Client: A phenylalanine at the end of a helix, followed by three acidic residues, marks the site on this Sphingobacterium response regulator receiver domain-containing protein. What does an antibody Fv need to fit there?

The target sequence: MRNYPIKLAFTDDSIFQQNMIQLLIERDTVFDLFFICGDGLDLIKRLEFEDELPEVCIIDFHMPNMGGVAAASEISARFPSIKLFGYTATTDFCEIKEFKRNGGVHVFPKTNPTSMLEKINSWTYNDDLCQV

The starting heavy and light chains: VH: QVQLQESGPGLVKPSQTLSLTCSFSGFSLSSPGNRVGWIRQPSGKGLEWLAHINSNGNTVYNPSLKSRLTISKDTSKNQVSLKITSVTAADTAVYFCARKNIRTQGFDSWGQGTLVTVSS VL: DIQMTQSTSSLSASVGDRVTITCRASQSINRALNWYQQKPGKAVKLLIYWAIRLQSGVPSRFSGSGSGTDYTLTISSLQQEDFATYFCQQRQSLALTFGQGTKLEIK

Backbone model:
């Protein structure tokens, strides 16, 4: 059983989505929100700066400067310890496949953020068990 | 117990370099998630963040002062230093060092501050 | 840069009063906001982080609220030891900024 919160970063250019994730995590003791970024390039620069990395990054696909599909390739190459999850409104199956090919773990639709967080928690718990 | 203490020259002449040292205990900059920053307060005025340095050596500076600031660390001595070049009377302030904690993302432990006066 | 504004520089209040201190950011900061207390001769104290979360050891009469650009620190029943200057500080960007401070004085 995990005895400390999951270190989380969230990247989305939508102020509404940024506020939503904070409100959800505020009521949940499972996650520690490290930071929020507005695009993939901002995320990568923040990851380069930090001396402690998040365990989980949730990222939108369509953002200015750098989207989630492109960011996945860079993050998986440079920060392989990070579990990267997509969170998107897209129905473009090719983008979803490319995100996963680029090292993304899974892609969630923007329809149920509570379910997304529950599934990410479950995934992290199962990964910890494999290390025991 | 986390403790931080500032030391500095007290008095500096205009155009000279101000050097400050923060000595701390109860945490280490060899451990990720700990940062040390500098904040100043002119008499009767508010707080102004100057810089901070991470355990990995990465630094962030206040953009309005960046050309004049240098922050550095000596991890083995539990010390962080700040230099401010070309000082003027506007640099007269109480200077604080503080630990920035990644978990709270705030300055959760502060020194008592050291007064520096820039006077001709 | 993200500018933080505390429009009230000074407040007068009495023990037992409910006090509200406000802080406004020049852009949305996603509740990435901390509150600090400063008393003369004492180390600065972190009160609130992530806009609403109490730091360990901070009395429950302190609370934070707000979202987007507008944030509030509330003291529900003012005590003698609460007369101090209060600062907000954004941590949305790596370059940190403080509000100007609000001094809470005894009436």
């Amino acid at each position: 059983m995990r005895n400390y919160p999951i270190k989380l970063a969230f990247t989305d250019d939508s102020i509404f989505q940024q506020n939503m994730i904070q409100l959800l995590i505020e009521r949940d003791t499972v996650f520690d929100l490290f930071f929020i970024c507005g695009d993939g390039l901002d995320l990568i620069k923040r990851l380069e700066f930090e001396d402690e990395l998040p365990e989980v990054c949730i990222i939108d696909f369509h953002m200015p400067n750098m989207g989630g599909v492109a960011a996945a390739s860079e993050i998986s190459a440079r920060f392989p310890s990070i579990k990267l999850f997509g969170y998107t409104a897209t129905t473009d199956f090719c983008e979803i496949k490319e995100f996963k090919r680029n090292g993304g773990v899974h892609v969630f639709p923007k329809t149920n953020p509570t379910s997304m967080l529950e599934k990410i928690n479950s995934w992290t718990y199962n990964d910890d068990l494999c290390q025991v | 117990q986390v403790q931080l203490q500032e030391s500095g020259p007290g008095l500096v002449k205009p155009s000279q370099t101000l050097s400050l040292t923060c000595s701390f205990s109860g945490f280490s900059l060899s451990s990720p998630g700990n940062r040390v920053g500098w904040i100043r307060q002119p008499s009767g005025k508010g707080l102004e963040w100057l810089a901070h340095i991470n355990s990995n050596g990465n630094t962030v500076y206040n953009p309005s002062l960046k050309s004049r600031l240098t922050i550095s660390k000596d991890t083995s001595k539990n010390q962080v230093s700040l230099k401010i070049t070309s000082v003027t009377a506007a640099d007269t302030a109480v200077y604080f060092c503080a630990r920035k904690n990644i978990r709270t993302q705030g300055f959760d432990s502060w020194g008592q501050g050291t007064l520096v006066t820039v006077s001709s | 840069d993200i500018q933080m504004t505390q429009s009230t520089s000074s407040l007068s209040a009495s023990v037992g009063d409910r006090v509200t201190i406000t802080c406004r950011a020049s852009q949305s900061i996603n509740r990435a906001l901390n509150w600090y207390q400063q008393k003369p001769g004492k180390a600065v104290k972190l009160l609130i982080y992530w806009a609403i979360r109490l730091q360990s050891g901070v009395p429950s009469r302190f609370s934070g609220s707000g979202s987007g650009t507008d944030y509030t620190l509330t003291i529900s029943s003012l005590q003698q030891e609460d007369f101090a200057t209060y600062f907000c500080q954004q941590r949305q960007s790596l370059a940190l900024t403080f509000g100007q401070g609000t001094k809470l004085e005894i009436k």

Consultant: Nothing here is measured in a lab: structures and outcomes alike are computed predictions. Numbering runs sequentially along each chain, without an antibody numbering scheme. Binder residues are marked heavy or light, and the rest are the target's. Each design is compared with the reference, the best one so far.

Client: What does light W50I do in CDR-L2?

Consultant: It is predicted to be harmful. Isoleucine gives up a broad ring and a hydrogen bond donor, but neither this design nor the start is placed reliably on the target, so I can't blame a particular contact.

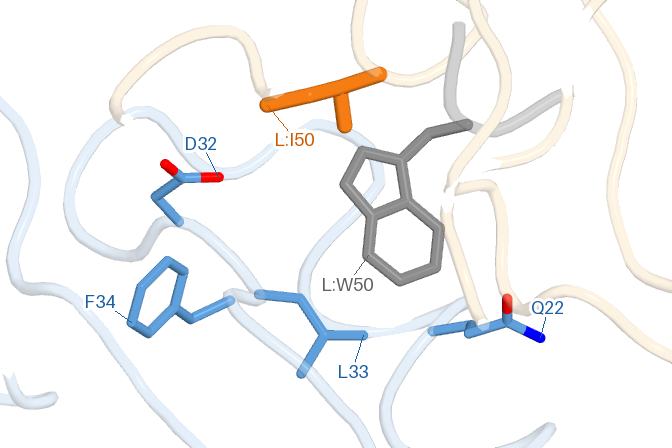
Light W50I, with the old side chain gray, the new one orange, and target Q22, D32, L33 and F34 blue. Here and below, any dashes link polar atoms that lie close in one sampled model; the description keeps to bonds found in a majority of the models.

Client: And heavy N54R, in CDR-H2?

Consultant: That design scores below the reference. A small neutral amide becomes long and positive, and the binding geometry remains too uncertain to explain the result.

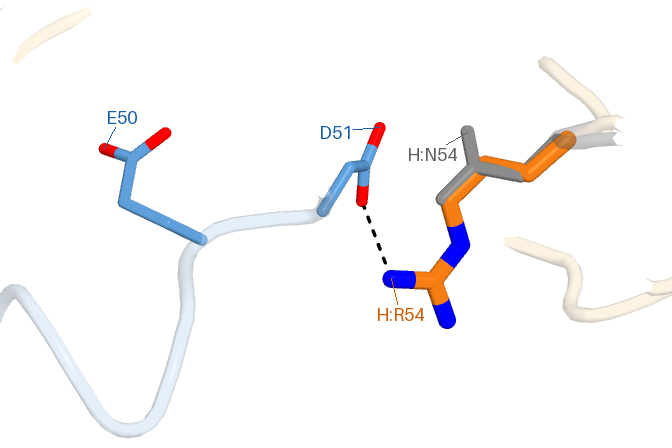
Heavy N54R near target E50 and D51, with the old binder laid onto the new pose.

Client: Next door, what about heavy S55N?

Consultant: It is expected to hurt. A larger amide replaces the hydroxyl, again with no dependable contacts to interpret.

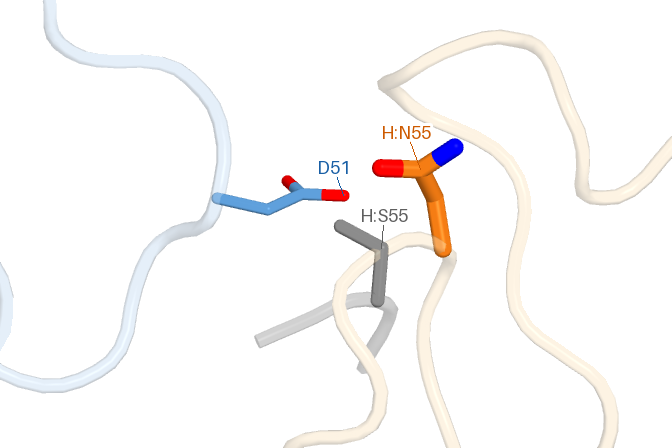
Heavy S55N beside target D51.

Client: How does light L94F fare in CDR-L3?

Consultant: The mutation is predicted to diminish binding. Adding an aromatic ring leaves the complex unsettled, and the start remains the reference.

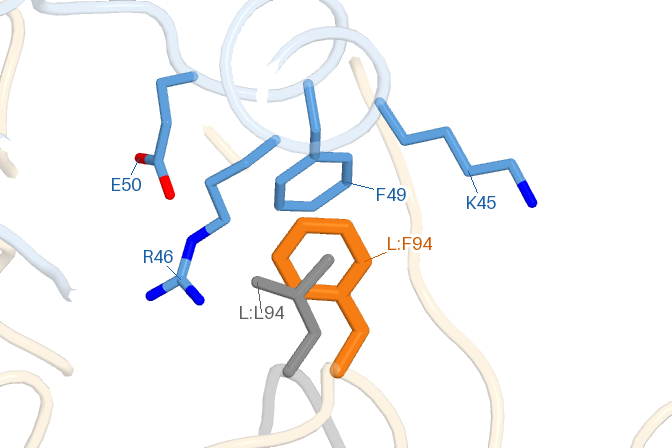
Light L94F with target K45, R46, F49 and E50.

Client: What about light R31L, in CDR-L1?

Consultant: It is predicted to boost binding, and it is carried forward. The Fv now has a credible placement, with the leucine resting against N19 and Q22 on a target helix. A compact, uncharged side chain probably fits those neutral residues better than a long, charged one.

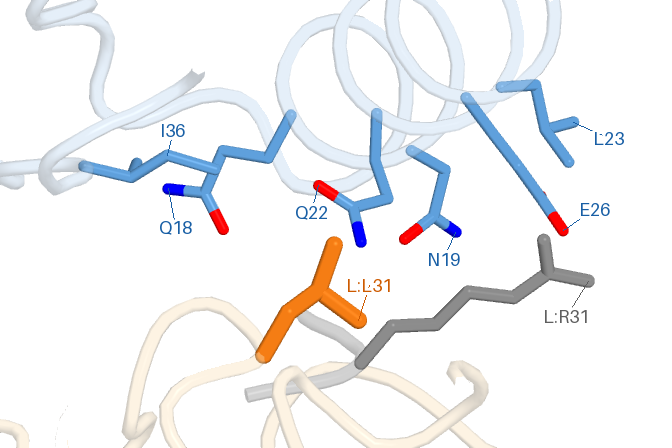
Light R31L with target Q18, N19, Q22, L23, E26 and I36.

Client: What happens with heavy P32V, in CDR-H1?

Consultant: It scores below the new reference. Proline lies against D51, while valine reaches both D51 and E52, so the contacts don't explain the drop. Proline's rigidity may matter to the loop's shape.

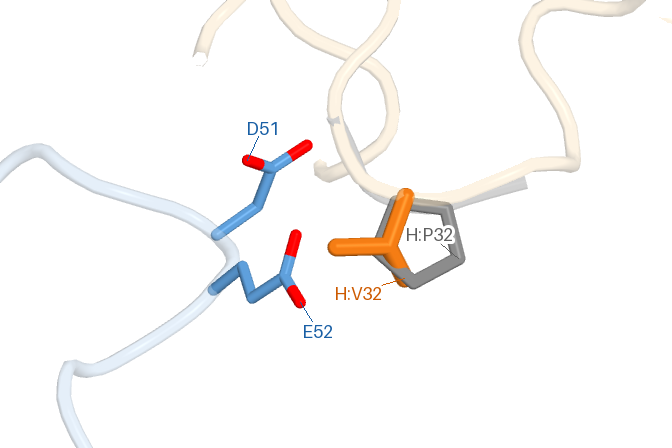
Heavy P32V beside target D51 and E52.

Client: And heavy P32D?

Consultant: This is expected to hurt too. The contact with D51 disappears, and nothing lasting replaces it. Besides freeing the backbone, aspartate brings a negative charge that the acidic target loop may repel.

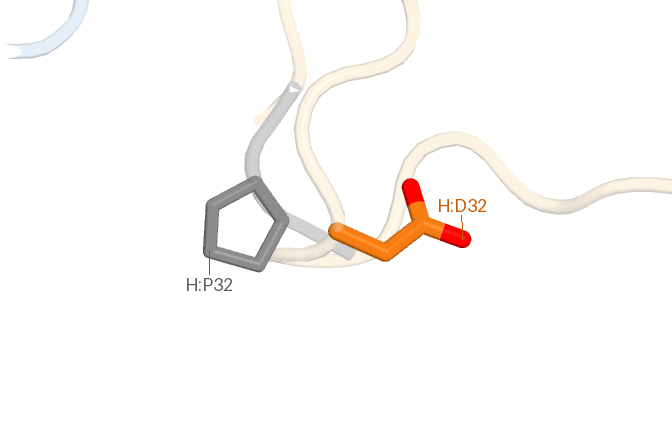
Heavy P32D, with the old binder laid onto the new pose and no target residue close enough to draw.

Client: In CDR-H3, what does heavy R103P do?

Consultant: It is predicted to be very harmful. Arginine forms a salt bridge with D32 and leans on F34; with proline, the Fv has no reliable placement. Losing the charge pair and packing is a likely cause, though proline could also distort the loop.

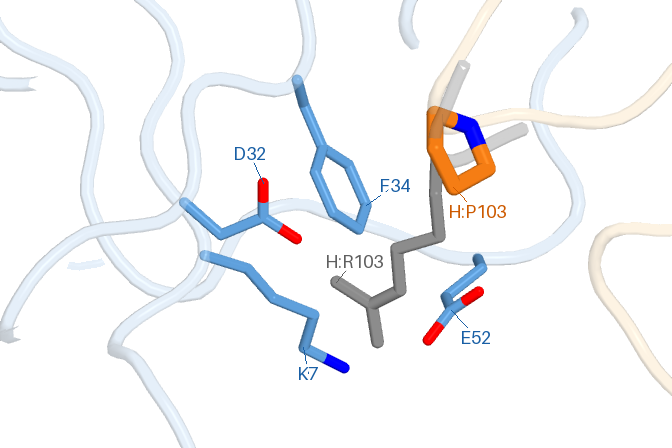
Heavy R103P with target K7, D32, F34 and E52.

Client: And heavy Q105Y, in the same loop?

Consultant: That design scores far below the reference. Glutamine only grazes F34, R46 and E50, yet tyrosine leaves the whole arrangement uncertain. A rigid ring may be hard to accommodate there.

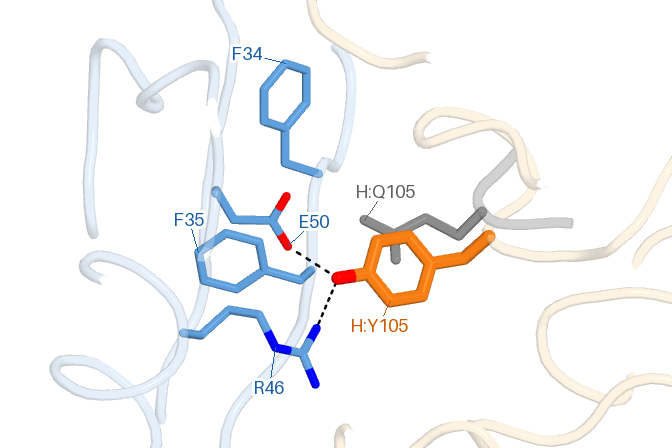
Heavy Q105Y with target F34, F35, R46 and E50.

Client: What about light L94W?

Consultant: It is predicted to diminish binding. Leucine sits against R46 and F49, and with tryptophan the complex is no longer well defined. Since phenylalanine also fares worse here, I suspect aromatic bulk fits poorly.

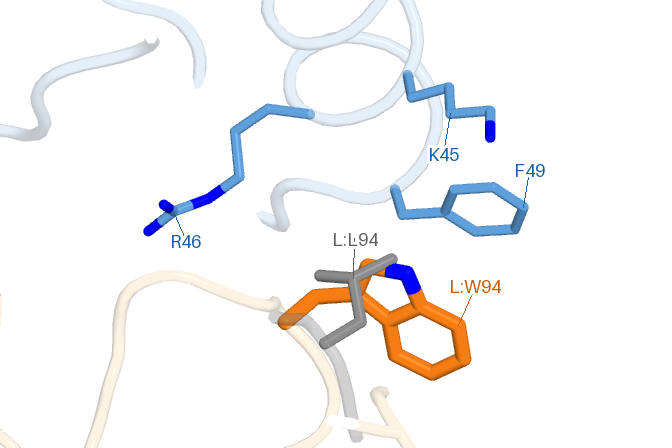
Light L94W near target K45, R46 and F49.

Client: How does heavy T59W do in CDR-H2?

Consultant: It is expected to hurt. Both side chains merely brush F49. Elsewhere, heavy N56 gains a hydrogen bond to the F49 backbone and light I52 meets E26, so the contacts leave the decline unexplained.

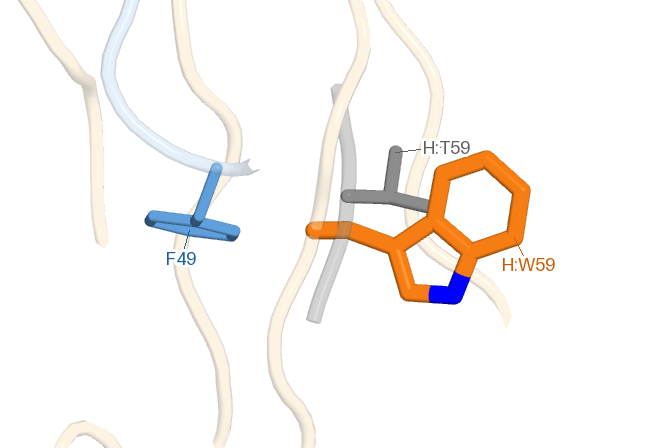
Heavy T59W beside target F49.

Client: What does light R91D do in CDR-L3?

Consultant: It is predicted to boost binding greatly, and this design becomes the reference. The arginine's backbone hydrogen bonds to R46, whereas aspartate hardly reaches that residue. Heavy N56 gains a backbone hydrogen bond to D51, and light L31 extends its packing to Q18. Against that, heavy R35 loses its salt bridge with D51, light Q92 loses its backbone hydrogen bond to R46, and heavy R103 comes near the similarly charged K7. With contacts so mixed, my inference is electrostatic: negative charge suits the surroundings of R46 better than another positive one.

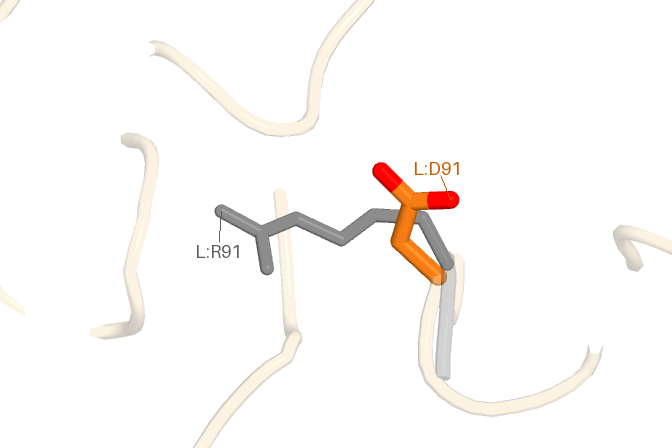
Light R91D, with no target residue close enough to draw.

Client: And light L94Q?

Consultant: It scores below the reference. Both residues contact F49, but a polar amide is probably a poorer partner for that ring. Leucine seems to offer a suitable size and a nonpolar surface together.

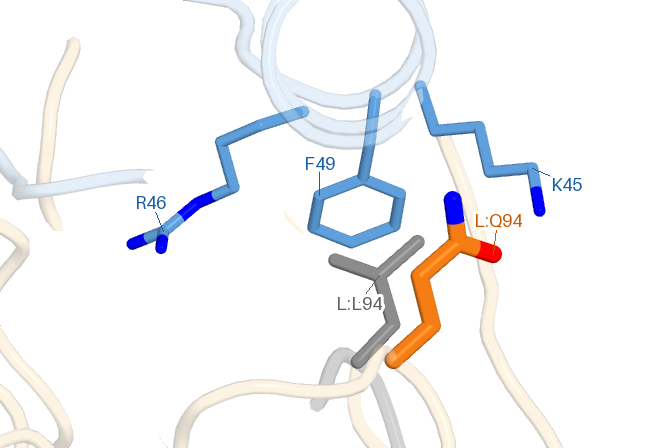
Light L94Q with target K45, R46 and F49.

Client: What about light Q92S, also in CDR-L3?

Consultant: It is predicted to be helpful, and it joins the reference. Glutamine's hydrogen bond to the I36 backbone goes, and serine just skims R46. However, light W50 gains a hydrogen bond to the L33 backbone, and heavy N54 settles against D51. The shorter side chain may let the other loops seat better.

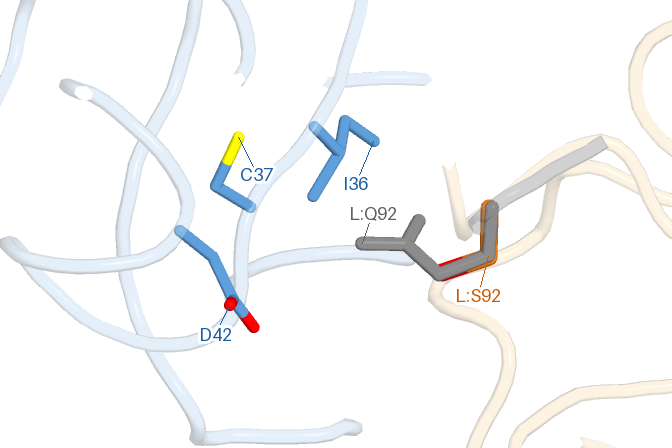
Light Q92S near target I36, C37 and D42.

Client: How does light D91Q compare?

Consultant: It is expected to hurt badly. Either residue makes only glancing contact with R46, so direct contacts don't account for it. With both arginine and neutral glutamine far behind aspartate, the negative charge itself probably matters. It may offset the crowding of positive charge where heavy R35 and heavy K100 approach R46.

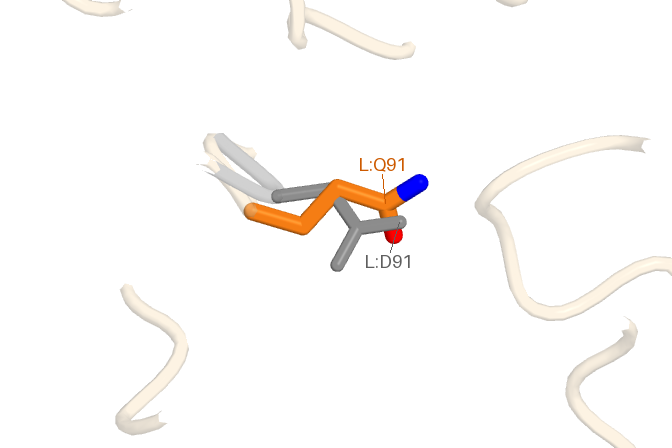
Light D91Q, with no target residue near enough to be shown.

Client: What does heavy P32D do in this background?

Consultant: Again it is predicted to be harmful. Proline now rests on D51 and E52, while aspartate scarcely meets E52. Heavy S55 gains a hydrogen bond to D51, but heavy G33 and heavy N56 lose their backbone bonds to it. That fits the idea that proline helps organize the binder around D51.

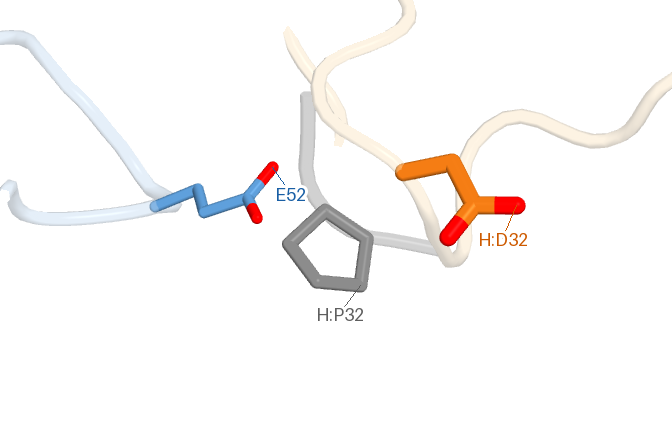
Heavy P32D near target E52, with the old binder laid onto the new pose.

Client: And heavy Q105W?

Consultant: The design scores below the reference. Tryptophan keeps the hydrogen bond that glutamine now makes to the F34 backbone, and adds packing against F34, F35 and R46. Light W50 also reaches F34, and the backbones of light D91 and light S92 bond to R46. These gains don't explain the outcome; as with tyrosine, fitting in a ring may carry a cost.

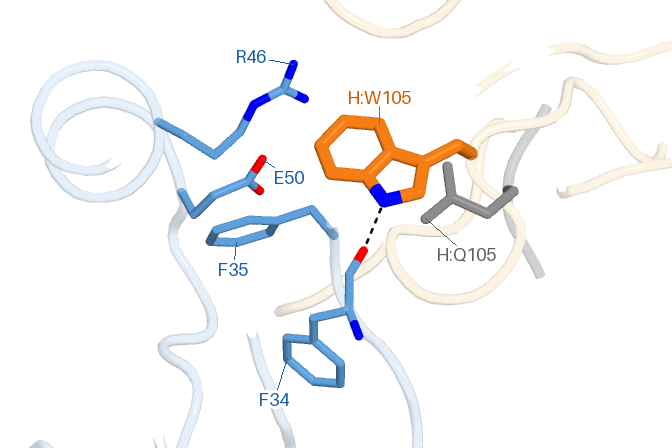
Heavy Q105W with target F34, F35, R46 and E50.

Client: Which design comes out best overall?

Consultant: The one with light R31L, R91D and Q92S and an unchanged heavy chain. It scores far above the start, and its interface is predicted with confidence.

Its sequence: VH: QVQLQESGPGLVKPSQTLSLTCSFSGFSLSSPGNRVGWIRQPSGKGLEWLAHINSNGNTVYNPSLKSRLTISKDTSKNQVSLKITSVTAADTAVYFCARKNIRTQGFDSWGQGTLVTVSS VL: DIQMTQSTSSLSASVGDRVTITCRASQSINLALNWYQQKPGKAVKLLIYWAIRLQSGVPSRFSGSGSGTDYTLTISSLQQEDFATYFCQQDSSLALTFGQGTKLEIK

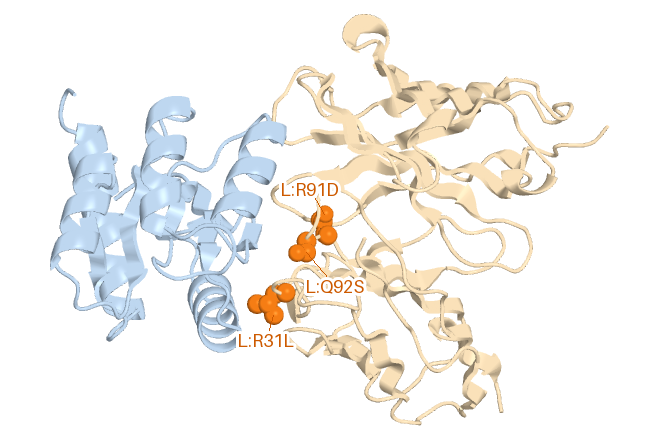
The whole final complex, with the target pale blue, the binder pale orange, and the side chains changed by light R31L, R91D and Q92S as orange spheres.

Client: So what does this target want from a binder?

Consultant: The predictions favor surrounding F49 with light L94 and heavy H52, N54, N58 and V60, with the two asparagines also bonding to its backbone. On the adjoining acidic loop, they favor rigid heavy P32, backbone hydrogen bonds to D51 from heavy G33, S55 and N56, and a salt bridge from heavy R35 to E50.

Along the target strand, positive heavy R103 pairs with D32 and with the loop's E52, and joins heavy I102 against F34. The amide of heavy Q105 and the indole of light W50 bond to the strand's backbone. The helix bearing Q18, N19 and Q22 takes aliphatic packing from light L31 and I52, with hydrogen bonds from light N30, R53 and S67. Several of these roles rest on modelled contacts alone. Near R46, the comparisons favor a negative charge at light 91 and a small serine at light 92.

The predictions disfavor arginine at light 31 or 91, glutamine at light 91 or 94, aromatic rings at light 94 or heavy 59 and 105, valine or aspartate at heavy 32, and proline at heavy 103. Overall, they favor matched charge and modest size over bulk that merely adds contacts.